The patch this nanobody covered was mostly helical, with basic residues at one end, a hydrophobic middle, and histidines, an aspartate and a methionine further along. It belongs to a DUF86 domain-containing protein from Phaeodactylibacter sp.

Target: MRRKPQDKERLEHILEAANNIQEFTEGVSYEEYLQNKVLQYAIVKNFEIIGEAAHHLTKELKEKTKDKIEWRKITAFRHILVHDYWMIDFETVWNSKETKLDSLIEEVEKVIAGL

Starting nanobody: QVQLQESGGGLVQAGGSLRLSCAASERTDDLGAMGWFRQGPGKEREFAAAIYILVDITYYADSVKGRFTISRDNDKNTVYLQMNSLKPDDTAVYYCAAIVDELAPGVNEPERYDYWGQGTQVTVSS

This is the structural model for those sequences.
Amino acid sequence: MRRKPQDKERLEHILEAANNIQEFTEGVSYEEYLQNKVLQYAIVKNFEIIGEAAHHLTKELKEKTKDKIEWRKITAFRHILVHDYWMIDFETVWNSKETKLDSLIEEVEKVIAGL
Amino acid sequence: QVQLQESGGGLVQAGGSLRLSCAASERTDDLGAMGWFRQGPGKEREFAAAIYILVDITYYADSVKGRFTISRDNDKNTVYLQMNSLKPDDTAVYYCAAIVDELAPGVNEPERYDYWGQGTQVTVSS
Repeated sequence: MRRKPQDKERLEHILEAANNIQEFTEGVSYEEYLQNKVLQYAIVKNFEIIGEAAHHLTKELKEKTKDKIEWRKITAFRHILVHDYWMIDFETVWNSKETKLDSLIEEVEKVIAGL
Repeated sequence: QVQLQESGGGLVQAGGSLRLSCAASERTDDLGAMGWFRQGPGKEREFAAAIYILVDITYYADSVKGRFTISRDNDKNTVYLQMNSLKPDDTAVYYCAAIVDELAPGVNEPERYDYWGQGTQVTVSS
């Protein structure tokens, strides 16, 4: 039976999923993305992983880091992707990747380094 | 505990515009989502537009996409529905509604909404 992940492992899952999105979209234009349904859902799945892992971080860790990482928004975004999956706006998904992902990676790396 | 009051309805010619307002008795930042629904003559109530408050993401029914815009006041007590290029088929009573849960599941489903306004009539003449 696999033990429950600790905060460090959860943060590492977030980084892996975020890096997957960056790898999958490297050299891909927005127009190419809109024509590639497989890529669209691959990105959505990795955002869901990020939000799921973030949801399970301890309250202590989230409180310590809330000035740098918007954990509530990350969790809310995942909830939309999971529960309103048939309404997914793939432009919004792409914009989240474009505007939020680099900062998330940087800040999560810093948090892991300070553990 | 949240009271919602719509205003801005009225009679407008086809091709015209109208802006609906929904005043909330509490700060909209304390809500998960706000939405607009409409019920035309002889029709069931249908989703028009919603905004997920925490993430500031908007969704629209296909029938209004590109013509309607949902937005909210920076003071966060009021949500608007800007309706452009109105058609006779847009004639309906428009209802404002709110979901309290900040995760805001199912914004297009009327049964998910915790609070409702009384509605404002929009009539689009040909």

All structures and outcomes here were computed, and none was measured. Numbering runs sequentially along each chain, without any antibody scheme. Each candidate added changes to the template, meaning the best binder so far, which at first was the starting nanobody.

## Candidate 1

The changes p.Leu54Pro/p.Glu102Gly replaced a CDR2 leucine that lay against the target's Arg72 and Lys73, and a CDR3 glutamate salt-bridged to Arg72. This variant was dropped, as it was predicted to bind far worse. No reliable pose emerged. Proline restricts a backbone and glycine loosens it, so either may have disturbed its loop.

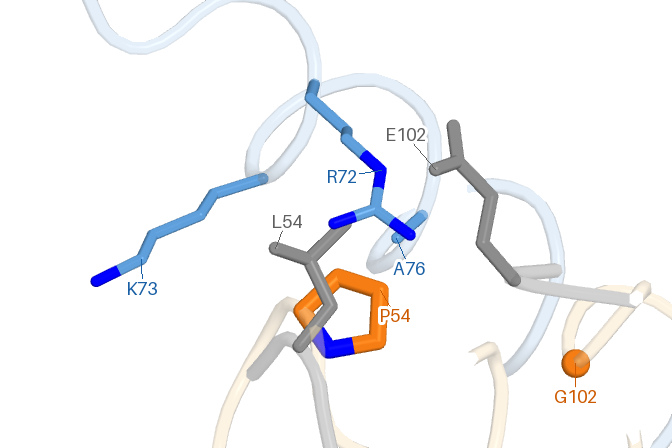
The p.Leu54Pro/p.Glu102Gly changes near target Arg72, Lys73 and Ala76, with old side chains gray, new ones orange and target residues blue. These views use one predicted model apiece and draw its polar contacts as dashes; the description keeps to bonds found in a majority of the models.

## Candidate 2

In p.Glu102His/p.Gly106Asp, the glutamate paired with target Arg72 was replaced along with a glycine whose backbone hydrogen-bonded to target Asp84. Relative to the template, this made a far poorer binder in the prediction, with no dependable placement. An aspartate beside the target's aspartate could bring both crowding and repulsion, though neither change was tested alone.

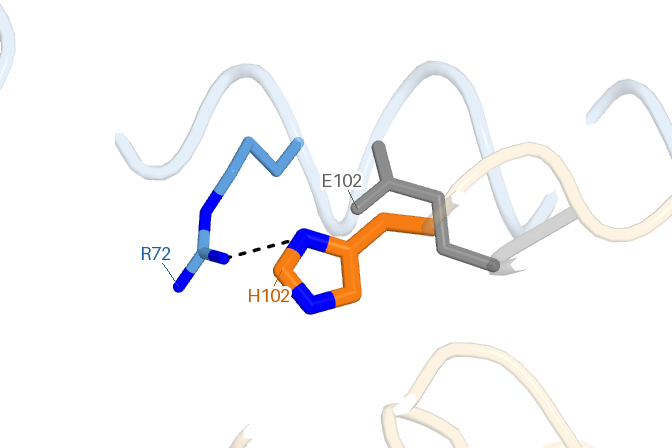
The p.Glu102His change beside target Arg72.

## Candidate 3

Next, p.Tyr52Pro/p.Tyr59Phe altered two CDR2 tyrosines. Tyr52 rested on target Ile80 and hydrogen-bonded to Asp84, while Tyr59 touched target Met87. Modelled in complex, the variant seemed a weaker binder. Both new residues touched target Ile80, Phe59 kept Met87, and binder residues 54 and 55 gained contacts. The bond to Asp84 was gone, however, and the extra packing may not have made up for it.

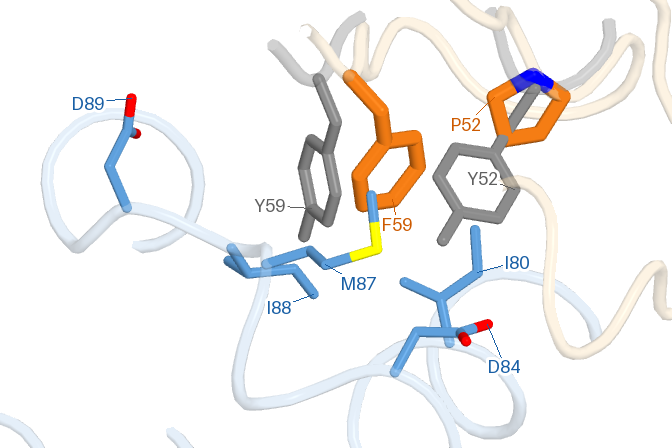
The p.Tyr52Pro/p.Tyr59Phe changes among target Ile80, Asp84 and Met87.

## Candidate 4

With p.Val55Gln/p.Gly106Tyr, larger residues replaced the valine against target Lys73 and the glycine bonded to target Asp84. Predicted affinity fell sharply, and the complex could not be modelled with confidence. Both replacements of Gly106 had now fared badly, suggesting little room there, although the glutamine could also have been responsible.

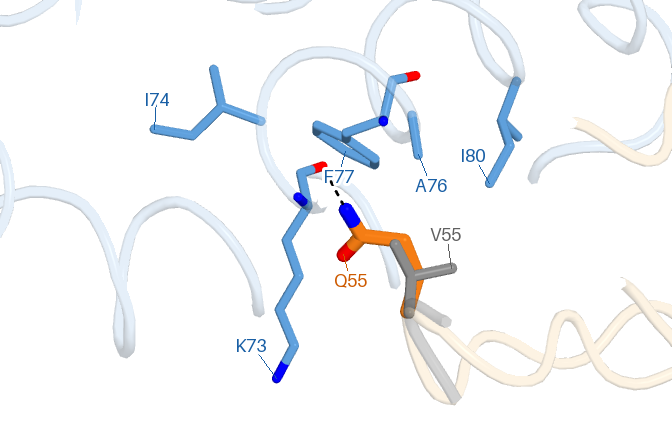
The p.Val55Gln change near target Lys73, Ala76, Phe77 and Ile80.

## Candidate 5

The pair p.Tyr52His/p.Asn108Phe changed the tyrosine on target Ile80 and Asp84, and an asparagine against target Trp86. This binder was expected to stick less well than the template. His52 kept Ile80 but lost the hydrogen bond, perhaps because histidine is too short to reach. Phe108 touched target Met87 in place of Trp86, and added packing from binder residues 54 and 55 again brought no net benefit.

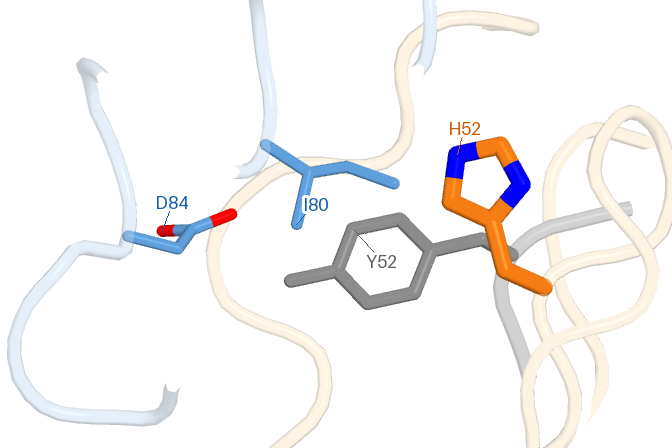
The p.Tyr52His change beside target Ile80 and Asp84.

## Candidate 6

In p.Val55Ile/p.Asn108Pro, the residues replaced had touched target Lys73 and Trp86, respectively. The prediction left the template as much the better binder. Ile55 spread across target Lys73, Ala76, Phe77 and Ile80, Pro108 met Met87, and the binder's Leu103 lost target Thr75. These contacts do not readily explain so large a setback, but they show that touching more residues need not help.

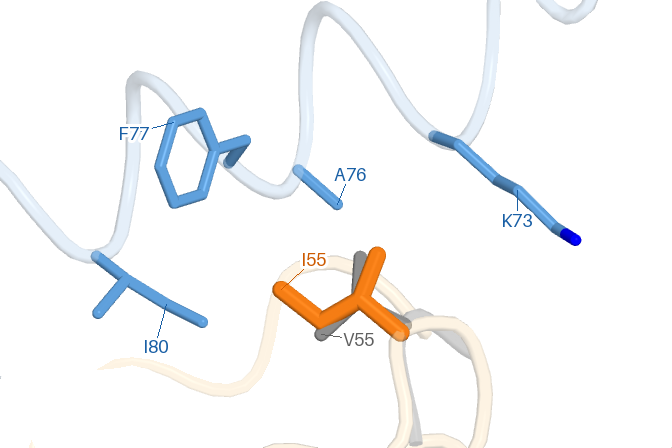
The p.Val55Ile change among target Lys73, Ala76, Phe77 and Ile80.

## Candidate 7

The changes p.Leu54Glu/p.Pro105His put polar residues in place of the leucine on target Arg72 and Lys73 and a proline on target His79. This variant was a keeper, predicted to bind better, and it became the template.

Glu54 formed a salt bridge with target Arg72, made a backbone hydrogen bond with Lys73, and packed against both and Ala76. His105 hydrogen-bonded to target His79 and reached His83, while the binder's Val55 gained target Ala76 and Phe77. An acid suits a basic patch, and histidine offers both a flat ring and hydrogen bonding, so either change could have helped.

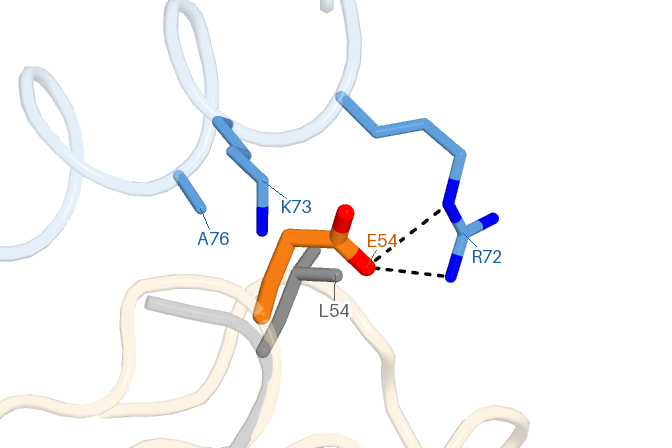
The p.Leu54Glu change beside target Arg72, Lys73 and Ala76.

## Candidate 8

In this template, Tyr52 touched target Ile80 and Met87 and bonded to Asp84, while His105 engaged target His79 and His83. Against it, p.Tyr52Arg/p.His105Pro made a far poorer binder by prediction, with no trustworthy pose. Arginine could in principle pair with Asp84, but it lacks tyrosine's rigid ring, and proline could not supply the histidine's hydrogen bond. Both losses may have counted.

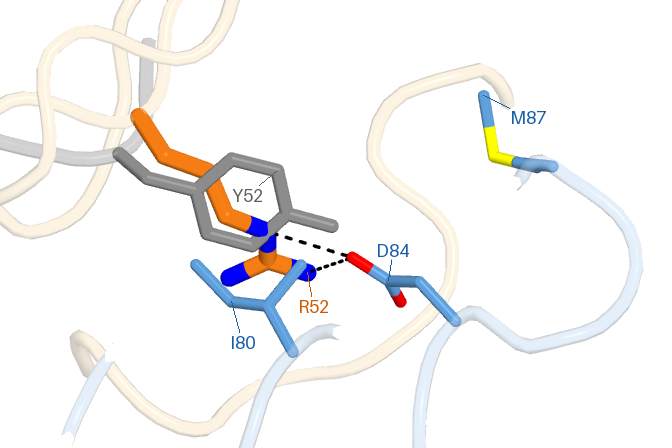
The p.Tyr52Arg change near target Ile80, Asp84 and Met87.

## Candidate 9

The pair p.Tyr59Thr/p.Glu102Arg shrank the tyrosine on target Met87 and reversed the charge of the glutamate salt-bridged to target Arg72. The modelled variant seemed a stronger binder and became the template.

Thr59 still packed against target Met87 and now hydrogen-bonded to its backbone. The binder's Tyr52 traded contact with Met87 for packing on Asp84, its framework Phe47 reached Met87, and its Val107 made a backbone hydrogen bond with Asp84. The smaller threonine may have let this region settle closer. Arg102 sat near the like-charged target Arg72, which offers no explanation for the gain, but the old salt bridge was evidently dispensable here.

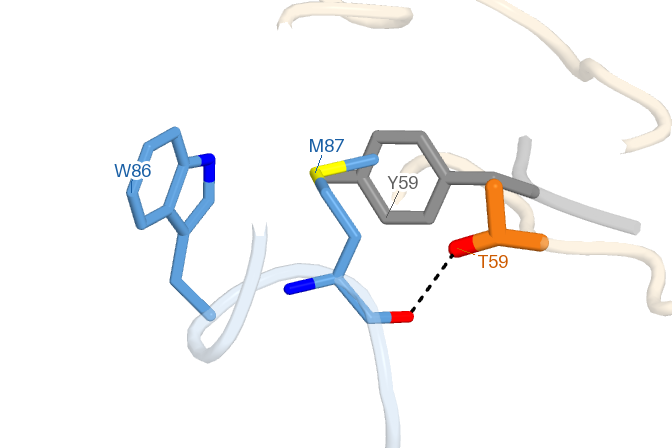
The p.Tyr59Thr change beside target Trp86 and Met87.

## Candidate 10

With p.Ile57Thr/p.Asn108Ser, smaller residues replaced the isoleucine on target Phe77 and Thr92 and the asparagine, which by now lay against target Met87. Computed affinity weakened greatly, and no convincing pose was found. Threonine probably offered too little hydrophobic surface for Phe77, though the serine's share is unknown.

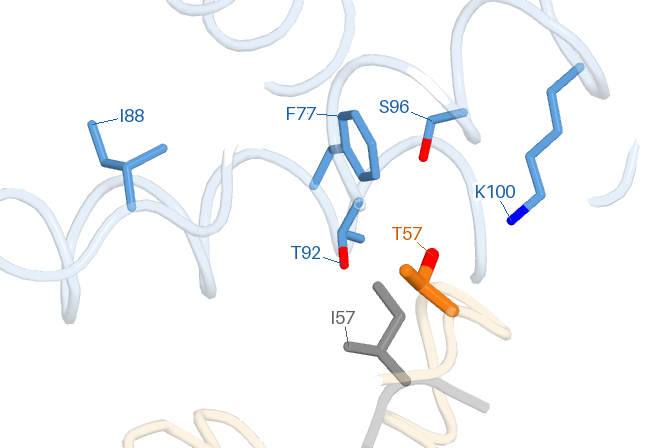
The p.Ile57Thr change near target Phe77, Ile88 and Thr92.

## Candidate 11

The changes p.Glu54Ala/p.Ile57Val trimmed the glutamate engaging target Arg72, Lys73 and Ala76, and the isoleucine on target Phe77 and Thr92. This binder was predicted to hold on less well than the template. Ala54 only grazed Lys73 and Ala76, without the salt bridge or hydrogen bond, and Val57 kept Thr92 but lost Phe77. Both side chains were plausibly too short.

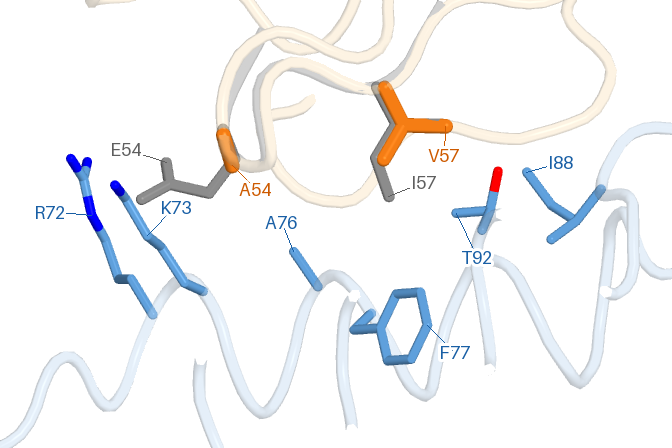
The p.Glu54Ala/p.Ile57Val changes near target Arg72, Lys73, Phe77 and Thr92.

## Candidate 12

In p.Asp56Tyr/p.Leu103Ile, the aspartate had no consistent target contact, whereas the leucine lay on target Ala76 and His79 and made a backbone hydrogen bond with His79. The template remained the better binder in the model. Tyr56 found no lasting partner, and Ile103 kept the packing but lost the bond. Isoleucine branches closer to the backbone and may have shifted it, though an indirect effect of Tyr56 was possible.

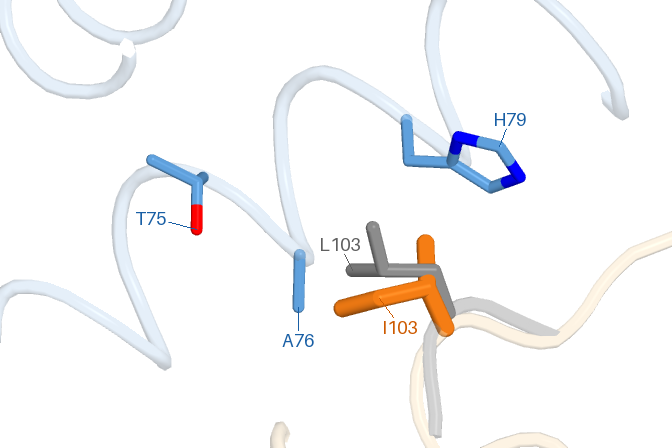
The p.Leu103Ile change beside target Thr75, Ala76 and His79.

## Candidate 13

Two starting residues returned in p.Thr59Tyr/p.His105Pro. Thr59 had been bonded to the backbone of target Met87, and His105 had bonded to target His79 while touching His83 and Asp84. The variant was discarded, with far worse predicted binding and no reliable pose. Giving up hydrogen bonds in both loops may have been too much for a design that also lacked Glu102.

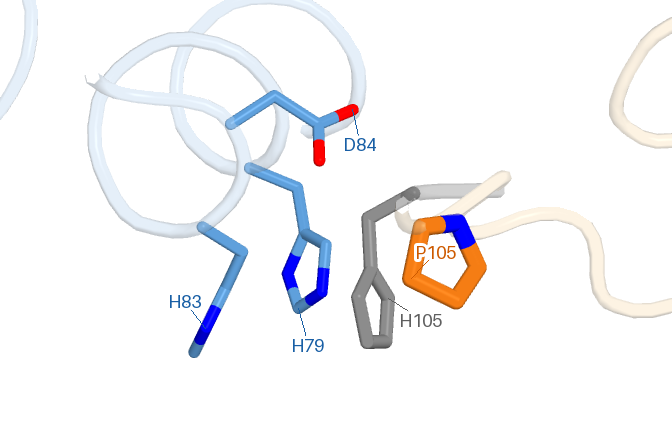
The p.His105Pro change near target His79, His83 and Asp84.

## Candidate 14

The pair p.Thr59Tyr/p.Asn108Pro replaced two residues on target Met87, the first also bonded to its backbone. The result was a poorer predicted binder than the template. Both new residues touched Met87, but the hydrogen bond vanished, as did the contacts that binder Phe47, Tyr52 and Val107 had gained in candidate 9. Arg102 was still present, which points to Thr59 as their likely source, although Pro108 clouds the comparison.

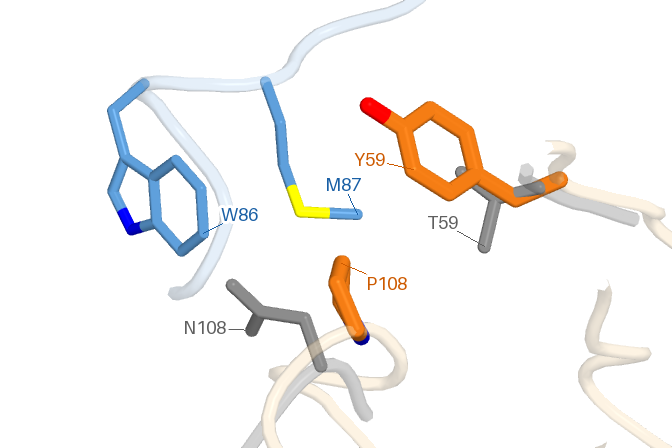
The p.Thr59Tyr/p.Asn108Pro changes beside target Trp86 and Met87.

## Candidate 15

With p.Thr59Asp/p.Leu103Asn, the threonine bonded to target Met87 became acidic and the leucine on target Ala76 and His79 became polar. Modelled with the target, this seemed a much weaker binder, and its placement was uncertain. Burying a charge against methionine is probably costly, and asparagine would poorly replace leucine's hydrophobic surface.

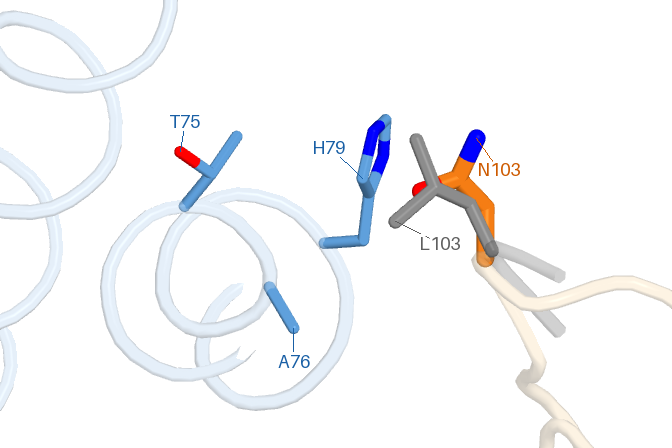
The p.Leu103Asn change near target Thr75, Ala76 and His79.

## Candidate 16

The changes p.Tyr52Val/p.Leu103Lys removed the tyrosine on target Ile80 and Asp84 and the leucine on target Ala76 and His79. Predicted affinity dropped steeply, leaving no credible pose. Valine's side chain cannot hydrogen-bond to Asp84, and lysine would bring a charge to a spot that seemed to suit leucine, so either could account for the loss.

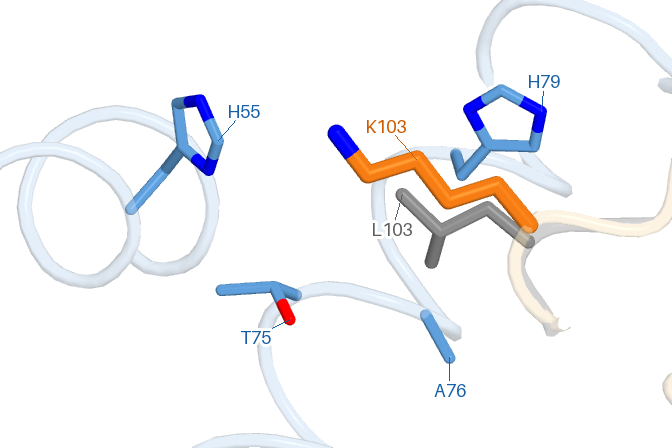
The p.Leu103Lys change, laid onto the template's pose, with target His55, Thr75, Ala76 and His79.

## What the target wanted

The best design was candidate 9, carrying p.Leu54Glu/p.Tyr59Thr/p.Glu102Arg/p.Pro105His. It was predicted to bind far better than the starting nanobody, with a confidently modelled interface.

Final nanobody: QVQLQESGGGLVQAGGSLRLSCAASERTDDLGAMGWFRQGPGKEREFAAAIYIEVDITTYADSVKGRFTISRDNDKNTVYLQMNSLKPDDTAVYYCAAIVDRLAHGVNEPERYDYWGQGTQVTVSS

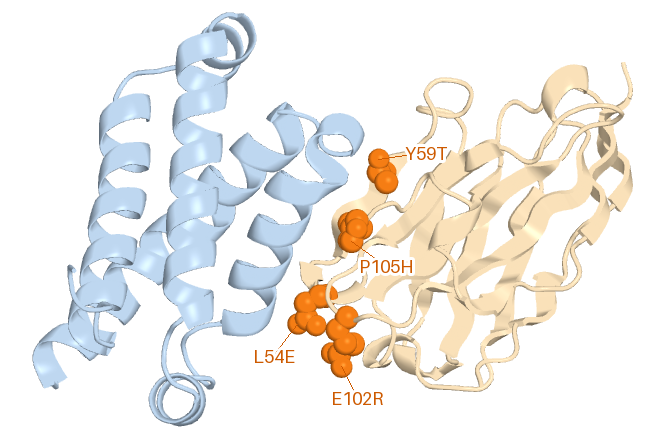
The whole final complex, with the target pale blue, the binder pale orange and side chains that differ from the start as orange spheres.

Changes always came in pairs, so preferences at single positions remain inferences. In CDR2, the predictions favored an acid at binder position 54 for target Arg72, and a tyrosine at 52 to cover target Ile80 and bond to Asp84. Hydrophobic Val55 and Ile57 suited target Phe77. Position 59 did best with a small, neutral side chain that could hydrogen-bond to the backbone of target Met87. From the framework, Phe47 also touched Met87, and Lys65 formed a salt bridge with target Asp89.

In CDR3, the predictions favored leucine at 103 against target Ala76 and His79, histidine at 105 against target His79 and His83, and glycine at 106, whose backbone joined that of Val107 in bonding to target Asp84. Asn108, beside target Met87, was never bettered. Arginine at 102 was tolerated, with no evidence that it helped.

The predictions argued against replacing binder Tyr52, enlarging Gly106, shortening Ile57, returning proline to 105, or putting polar side chains at 103. Extra packing alone was a poor guide, since both gains came with new hydrogen bonds to the target.